# Designing a minibinder for Anaerococcus alkaline shock protein 23

An aspartate near the end of a helix, beside a loop whose backbone offers hydrogen-bond partners, is the landmark of this site on alkaline shock protein 23 from Anaerococcus. Every structure and binding outcome here comes from a model's prediction, not from measurement.

The target sequence, possibly one domain of the protein: MTESYNNENFAGEVSEYVVSDKVLAKITKKVVDNVDGVLDLQGGFFDNLTSSFSSDEQSTSGISINQADKDSVVEAGIILEYGKRAEEVFRNLDKAIKNEVKNLTGINVKAVKVNIVDILTKEEFNKKQRQEEAKEKEM

The starting binder, 88 residues long: NNSKKLPKDIAEKLLEAARDFAENGNEKGFFDMLDYAYEHMSDKLKKKFKILRKIAKEKLAATEPGSSVNFRVRNQILRAVRALLKAQ

That aspartate is the target's Asp33, which the binder meets with its fourth helix. Each mutant is made from the current lead, the best design so far, and compared with it. All replacements are in the binder.

## Along helix 4

How should Ser68Ala rank against the starting design in predicted binding?

Result: Below it, with no confident pose. Ser68, at the start of helix 4, hydrogen-bonds to the target's Glu81 and the backbone of Gly37. Alanine is similarly small but lacks the hydroxyl, which probably anchors this end of the helix.

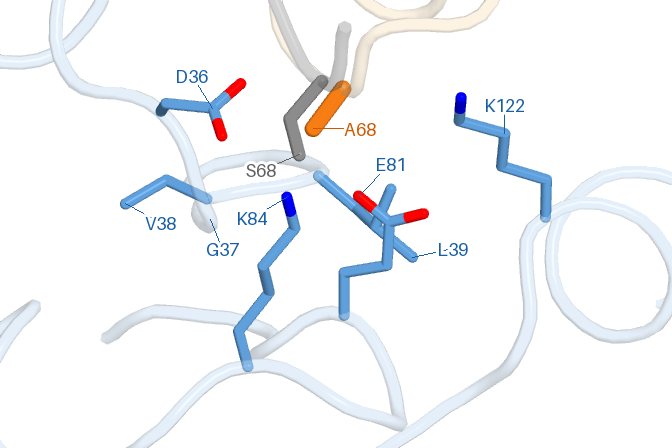
Ser68Ala laid onto the earlier pose near Asp36, Gly37 and Glu81, with the old side chain gray, the new one orange and target residues blue. Throughout, dashed lines are the polar contacts of just the one model drawn; a bond that most other predictions lack is treated as absent in the text.

Does Ile77Thr retain, exceed or fall short of the current lead's predicted binding?

Result: It exceeds it and becomes the lead. Ile77 has no steady target contact, and threonine only grazes the target's Leu49. The neighbouring Gln76, however, gains packing on Asn48 and a backbone-to-backbone hydrogen bond with Leu49, while binder Leu52 leaves Phe53. The smaller side chain may let this target loop settle closer.

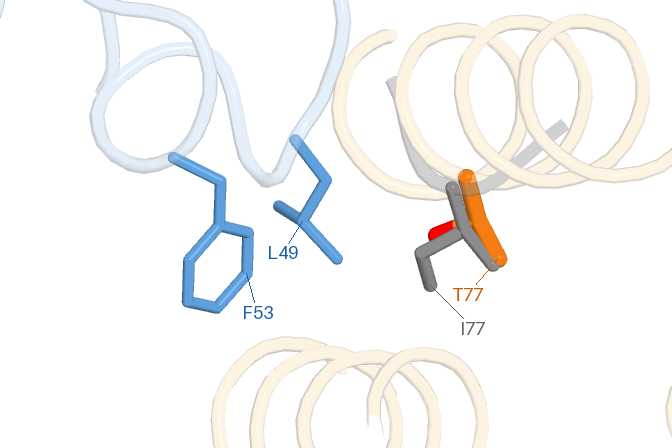
Ile77Thr beside the target's Leu49 and Phe53.

## Around Asp33 and the neighbouring loops

How does Glu23Tyr + Arg72Phe affect the computed favourability of binding?

Result: It drops sharply, and no pose is reliable. Glu23, in helix 1, hydrogen-bonds to the target's Asn126 and pairs with Arg130. Arg72, in helix 4, pairs with Asp33 and hydrogen-bonds to the backbone of Val32. Both salt bridges are removed at once, so neither replacement can be singled out.

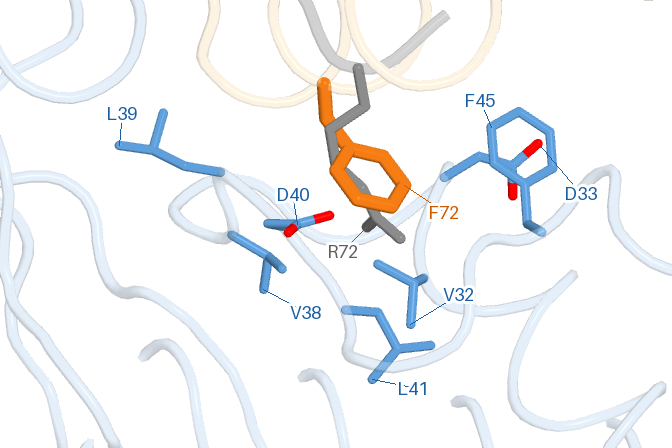
Arg72Phe near the target's Val32, Asp33, Val38 and Leu39.

How does Arg72Tyr compare with the current lead in predicted affinity?

Result: It falls short. Tyrosine hydrogen-bonds to Asp33 and lies against the target's Leu39, Asp40, Leu41 and Phe45, but gives up the salt bridge and the bond to Val32. The pose shifts, and helix 3 residues Leu52, Ile55 and Lys59 lose Leu49 as Ile51 picks it up. A rigid ring seems a poor substitute for a flexible, positive side chain.

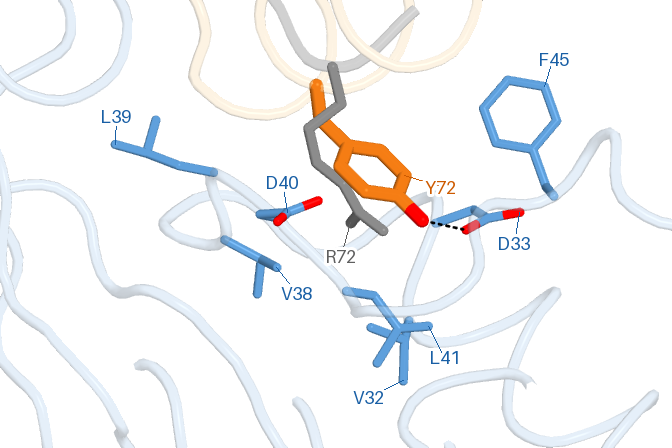
Arg72Tyr among the target's Asp33, Leu39, Asp40, Leu41 and Phe45.

Is Ser67Asp + Gln76Lys expected to disrupt association with the target?

Result: Yes, severely, leaving no trustworthy pose. Ser67, in the loop before helix 4, brushes the target's Asp36 and Lys122, while Gln76 rests on Asn48 and Leu49. Aspartate might repel Asp36, or lysine might fit the loop badly, but this mutant cannot separate the two.

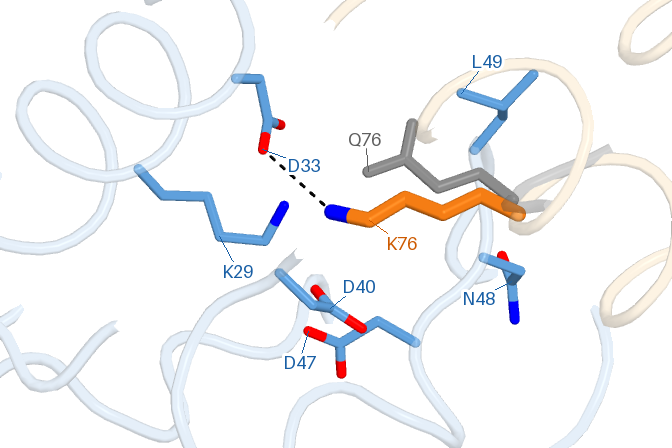
Gln76Lys near the target's Asp47, Asn48 and Leu49.

Where should Arg72Lys rank against the current lead in modelled binding?

Result: About level, so the lead keeps arginine. Lysine preserves the packing on Asp33, Val38 and Leu39 and hydrogen-bonds to the backbone of Val32, Asp33, Val35 and Val38, without the salt bridge. This suggests that the pocket mainly wants a positive group that can reach its carbonyls.

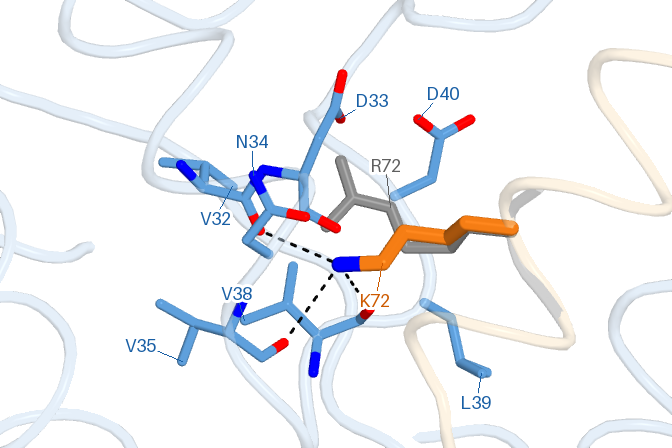
Arg72Lys beside the target's Val32, Asp33, Val35 and Val38.

Is Gly66Lys + Ala80Gly predicted to match, exceed or trail the current lead's binding?

Result: It exceeds it, and both replacements are carried forward. Loop position 66 keeps its backbone hydrogen bond to the target's Lys122. In helix 4, Ala80 packs on Asn48, whereas glycine only skims Asn48 and Thr50. Gln76 gains a hydrogen bond to Asp47, although Arg72 loses its salt bridge. Removing the methyl group may give the target loop room, but the credit belongs to the pair.

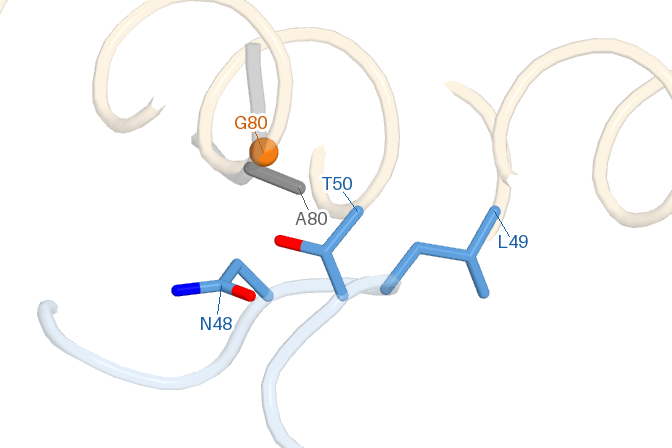
Ala80Gly opposite the target's Asn48, Leu49 and Thr50.

## Helix 1

What happens to the computed favourability of binding with Ala11Lys?

Result: It rises greatly, making this mutant the lead. Neither alanine nor lysine contacts the target steadily. Elsewhere, binder Arg19 moves its packing from Asn126 to Arg130 and Arg79 gains packing on Asp47, while Glu23 loses its hydrogen bond to Asn126 and Leu52 leaves Thr50. These small shifts do not explain so large a gain.

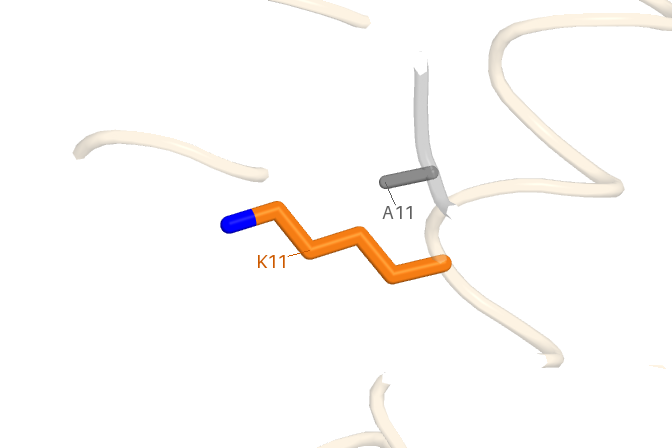
Ala11Lys, with no target residue close enough to be drawn.

## Helix 4 and the loop before it

How does the predicted affinity of Arg72Phe + Asn75Arg compare with the current lead's?

Result: It falls far short. Phenylalanine packs on the target's Asp33, Leu39, Asp40 and Phe45 but cannot replace Arg72's backbone hydrogen bonds or its salt bridge, present again in this lead. Arg75 packs on Phe125 and Gln129, which Asn75 hardly reaches, and bonds to Asn126. Given the tyrosine mutant, the ring at 72 is a likely cause, though it is not isolated here.

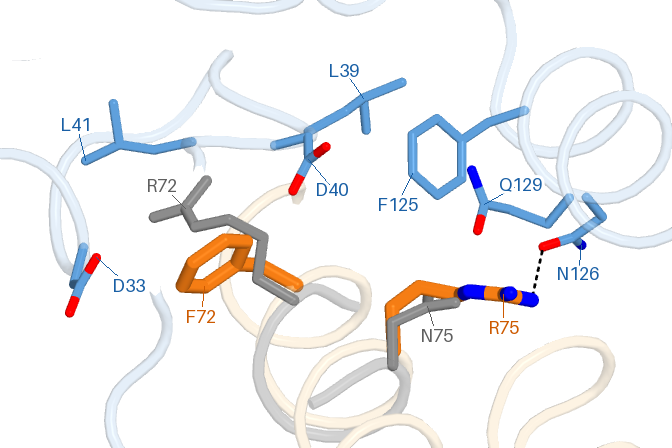
Arg72Phe + Asn75Arg with the target's Asp33, Leu39, Phe125, Asn126 and Gln129.

Does Phe71Leu disrupt the modelled association?

Result: Yes, drastically, and the binder finds no dependable pose. Phe71 nests among the target's Leu39, Lys122, Phe125 and Asn126. Leucine is also hydrophobic, but probably lacks the size and flat face needed to fill this hollow.

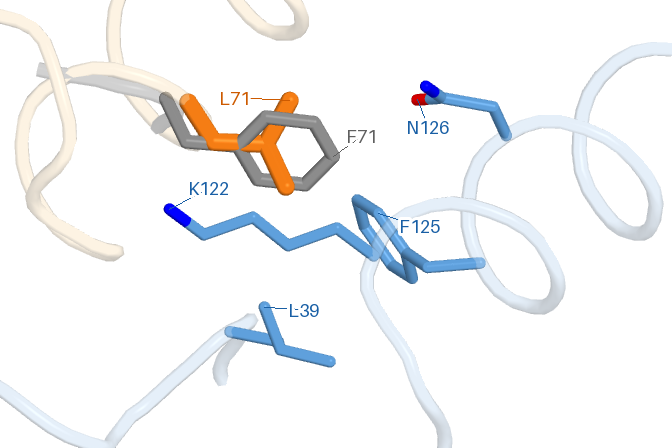
Phe71Leu among the target's Leu39, Lys122, Phe125 and Asn126.

How should Val69Ser rank against the current lead in expected binding?

Result: Far below it. Valine packs on the target's Asn34 and Val35, and serine trades this for a hydrogen bond to the backbone of Asp33. Further along, Gln76 loses its bonds to Asp47 and Leu49. The nonpolar contact appears to seat the helix better than the new bond does.

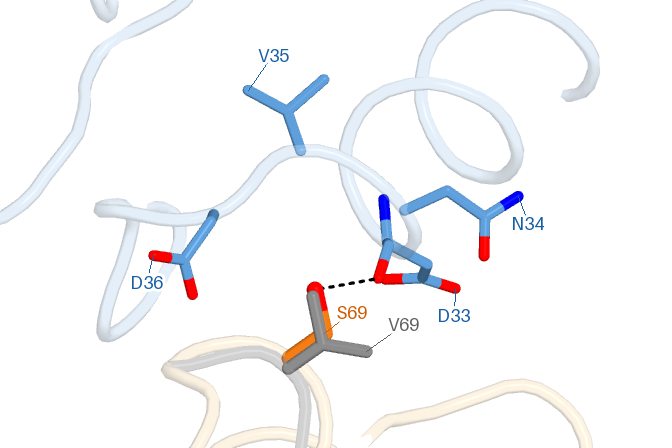
Val69Ser beside the target's Asp33, Asn34 and Val35.

Does Lys66Glu + Asn75Asp keep, surpass or fall short of the current lead's computed binding?

Result: It falls short by a wide margin. Glu66 retains the backbone bond to the target's Lys122 and Asp75 packs on Phe125, but Gln76 loses its hydrogen bonds and binder Ile55 leaves Phe53. Added negative charge may be unwelcome at a site containing Asp33, Asp36 and Asp40, though either replacement could be responsible.

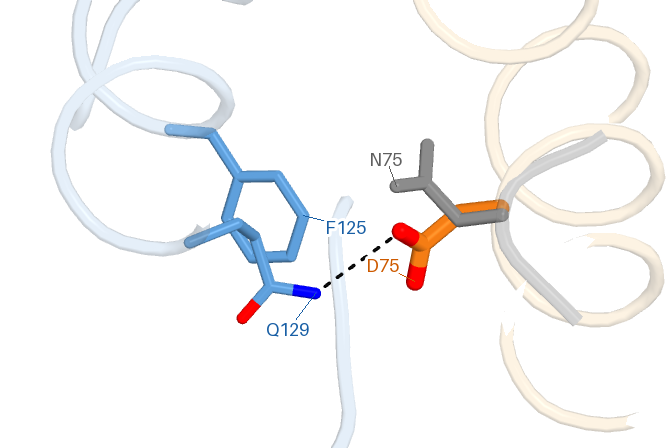
Asn75Asp near the target's Phe125 and Gln129.

How is the predicted favourability of binding affected by Gln76Glu + Gly80Asn?

Result: It goes down steeply. Gln76 engages the target's Asp47, Asn48 and Leu49, and Gly80 lies lightly against the same loop, but neither new residue holds a steady contact. Glutamate could repel Asp47 and asparagine could crowd the loop; their separate effects are unknown.

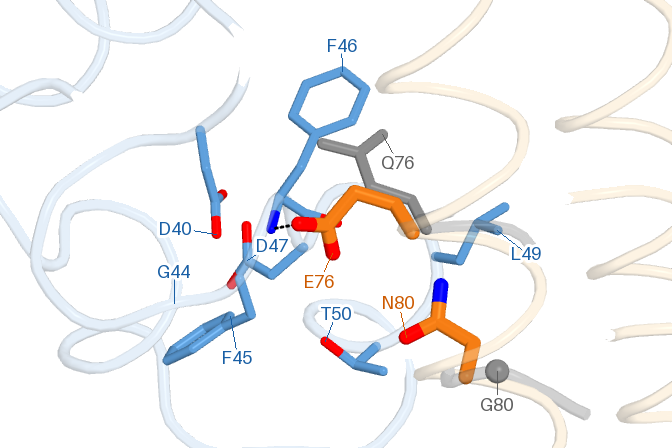
Gln76Glu + Gly80Asn near the target's Asp47, Leu49 and Thr50.

How does Ser68Arg stand against the current lead in modelled affinity?

Result: It is far weaker, with no well-defined pose. Serine fits against the target's Asp36 and Gly37 and hydrogen-bonds to both and to Glu81. Arginine's charge would seem to suit these acidic neighbours, but it is probably too bulky. Together with alanine, this points to a need for both small size and a hydroxyl.

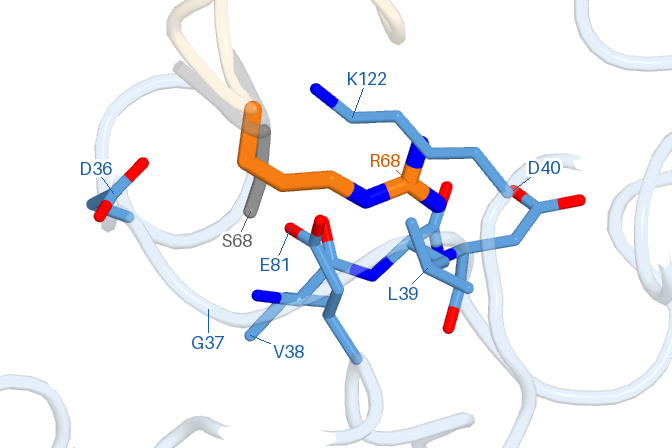
Ser68Arg laid onto the earlier pose near the target's Asp36, Gly37 and Glu81.

## Helix 3 and the Phe53 patch

Is Lys48Tyr + Lys66Glu predicted to disrupt association?

Result: Yes, strongly. Lys48, in helix 3, scarcely meets the target's Phe53, whereas tyrosine packs on Leu49, Ser52 and Phe53 and hydrogen-bonds to Ser52. The patch rearranges: binder Lys44 and Leu45 gain Phe53, Ile51 moves from Phe53 to Leu49, and Ile55 loses both. Glu66 keeps its backbone bond. It now appears in two much weaker mutants, which is suggestive, but it is never tested alone.

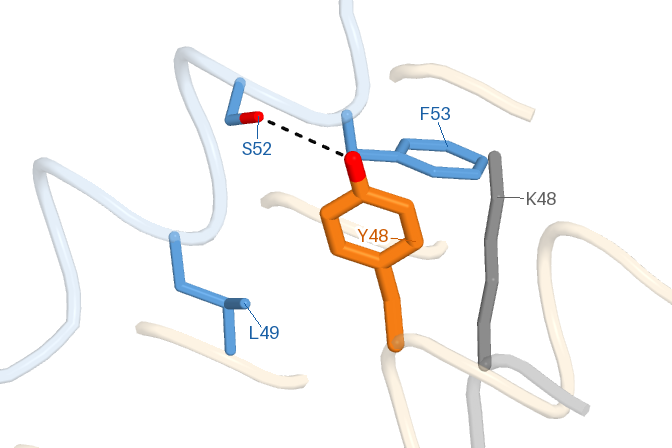
Lys48Tyr against the target's Leu49, Ser52 and Phe53.

## Between Asp40 and Asn48

Where should Arg79Pro rank against the current lead in predicted binding?

Result: Far below it, without a credible pose. Arg79, in helix 4, forms a salt bridge with the target's Asp40 and hydrogen-bonds to the backbone of Gly44, Phe45 and Asp47. Proline can do neither and is likely to distort the helix too.

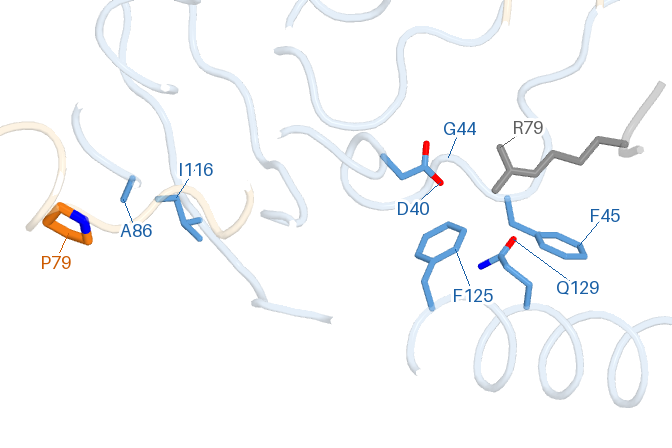
Arg79Pro laid onto the earlier pose near the target's Asp40, Gly44 and Phe45.

Does Arg79Phe retain, exceed or fall short of the current lead's expected binding?

Result: It falls short. Phenylalanine packs on the target's Phe46 and Asn48, but arginine's polar network disappears, as does Gln76's backbone bond with Leu49. The loss is milder than with proline, perhaps because the ring offers some packing and leaves the helix intact.

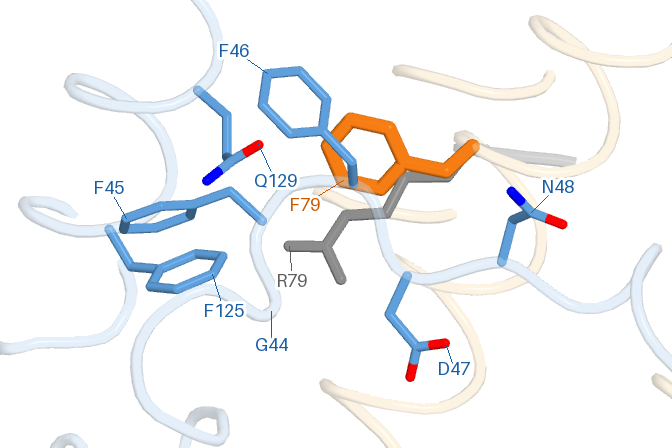
Arg79Phe near the target's Phe45, Phe46 and Asn48.

## What this target wants

The best design carries Ala11Lys + Gly66Lys + Ile77Thr + Ala80Gly. It has a confidently modelled interface and is predicted to bind far better than the start.

Its sequence: NNSKKLPKDIKEKLLEAARDFAENGNEKGFFDMLDYAYEHMSDKLKKKFKILRKIAKEKLAATEPKSSVNFRVRNQTLRGVRALLKAQ

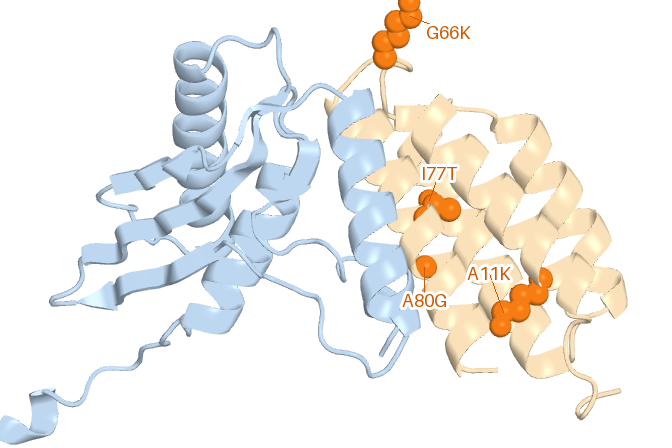
The final complex, with the target pale blue, the binder pale orange and side chains that differ from the start as orange spheres.

The predictions favour an interface carried by helix 4: a small hydroxyl at 68 for the target's Asp36, Gly37 and Glu81, nonpolar valine at 69, and phenylalanine at 71 between Leu39 and Phe125. They favour arginine or lysine at 72 for the carbonyls around Asp33, and arginine at 79 for Asp40 and the following loop.

Threonine at 77 is preferred to isoleucine, and lysine at 11 helps for unexplained reasons. Gln76, Gly80 and Lys66 are worth keeping, though the evidence comes from paired replacements. Around this core, binder Ile51 and Ile55 cover the target's Leu49 and Phe53 patch, while Arg19, Arg82 and Lys86 meet Glu133 and Glu136; none of these five is varied.

The predictions argue against rings at 72 or 79, proline at 79, bulk or loss of the hydroxyl at 68, serine at 69 and leucine at 71. Less certainly, they discourage new acidic residues at 66, 67, 75 and 76.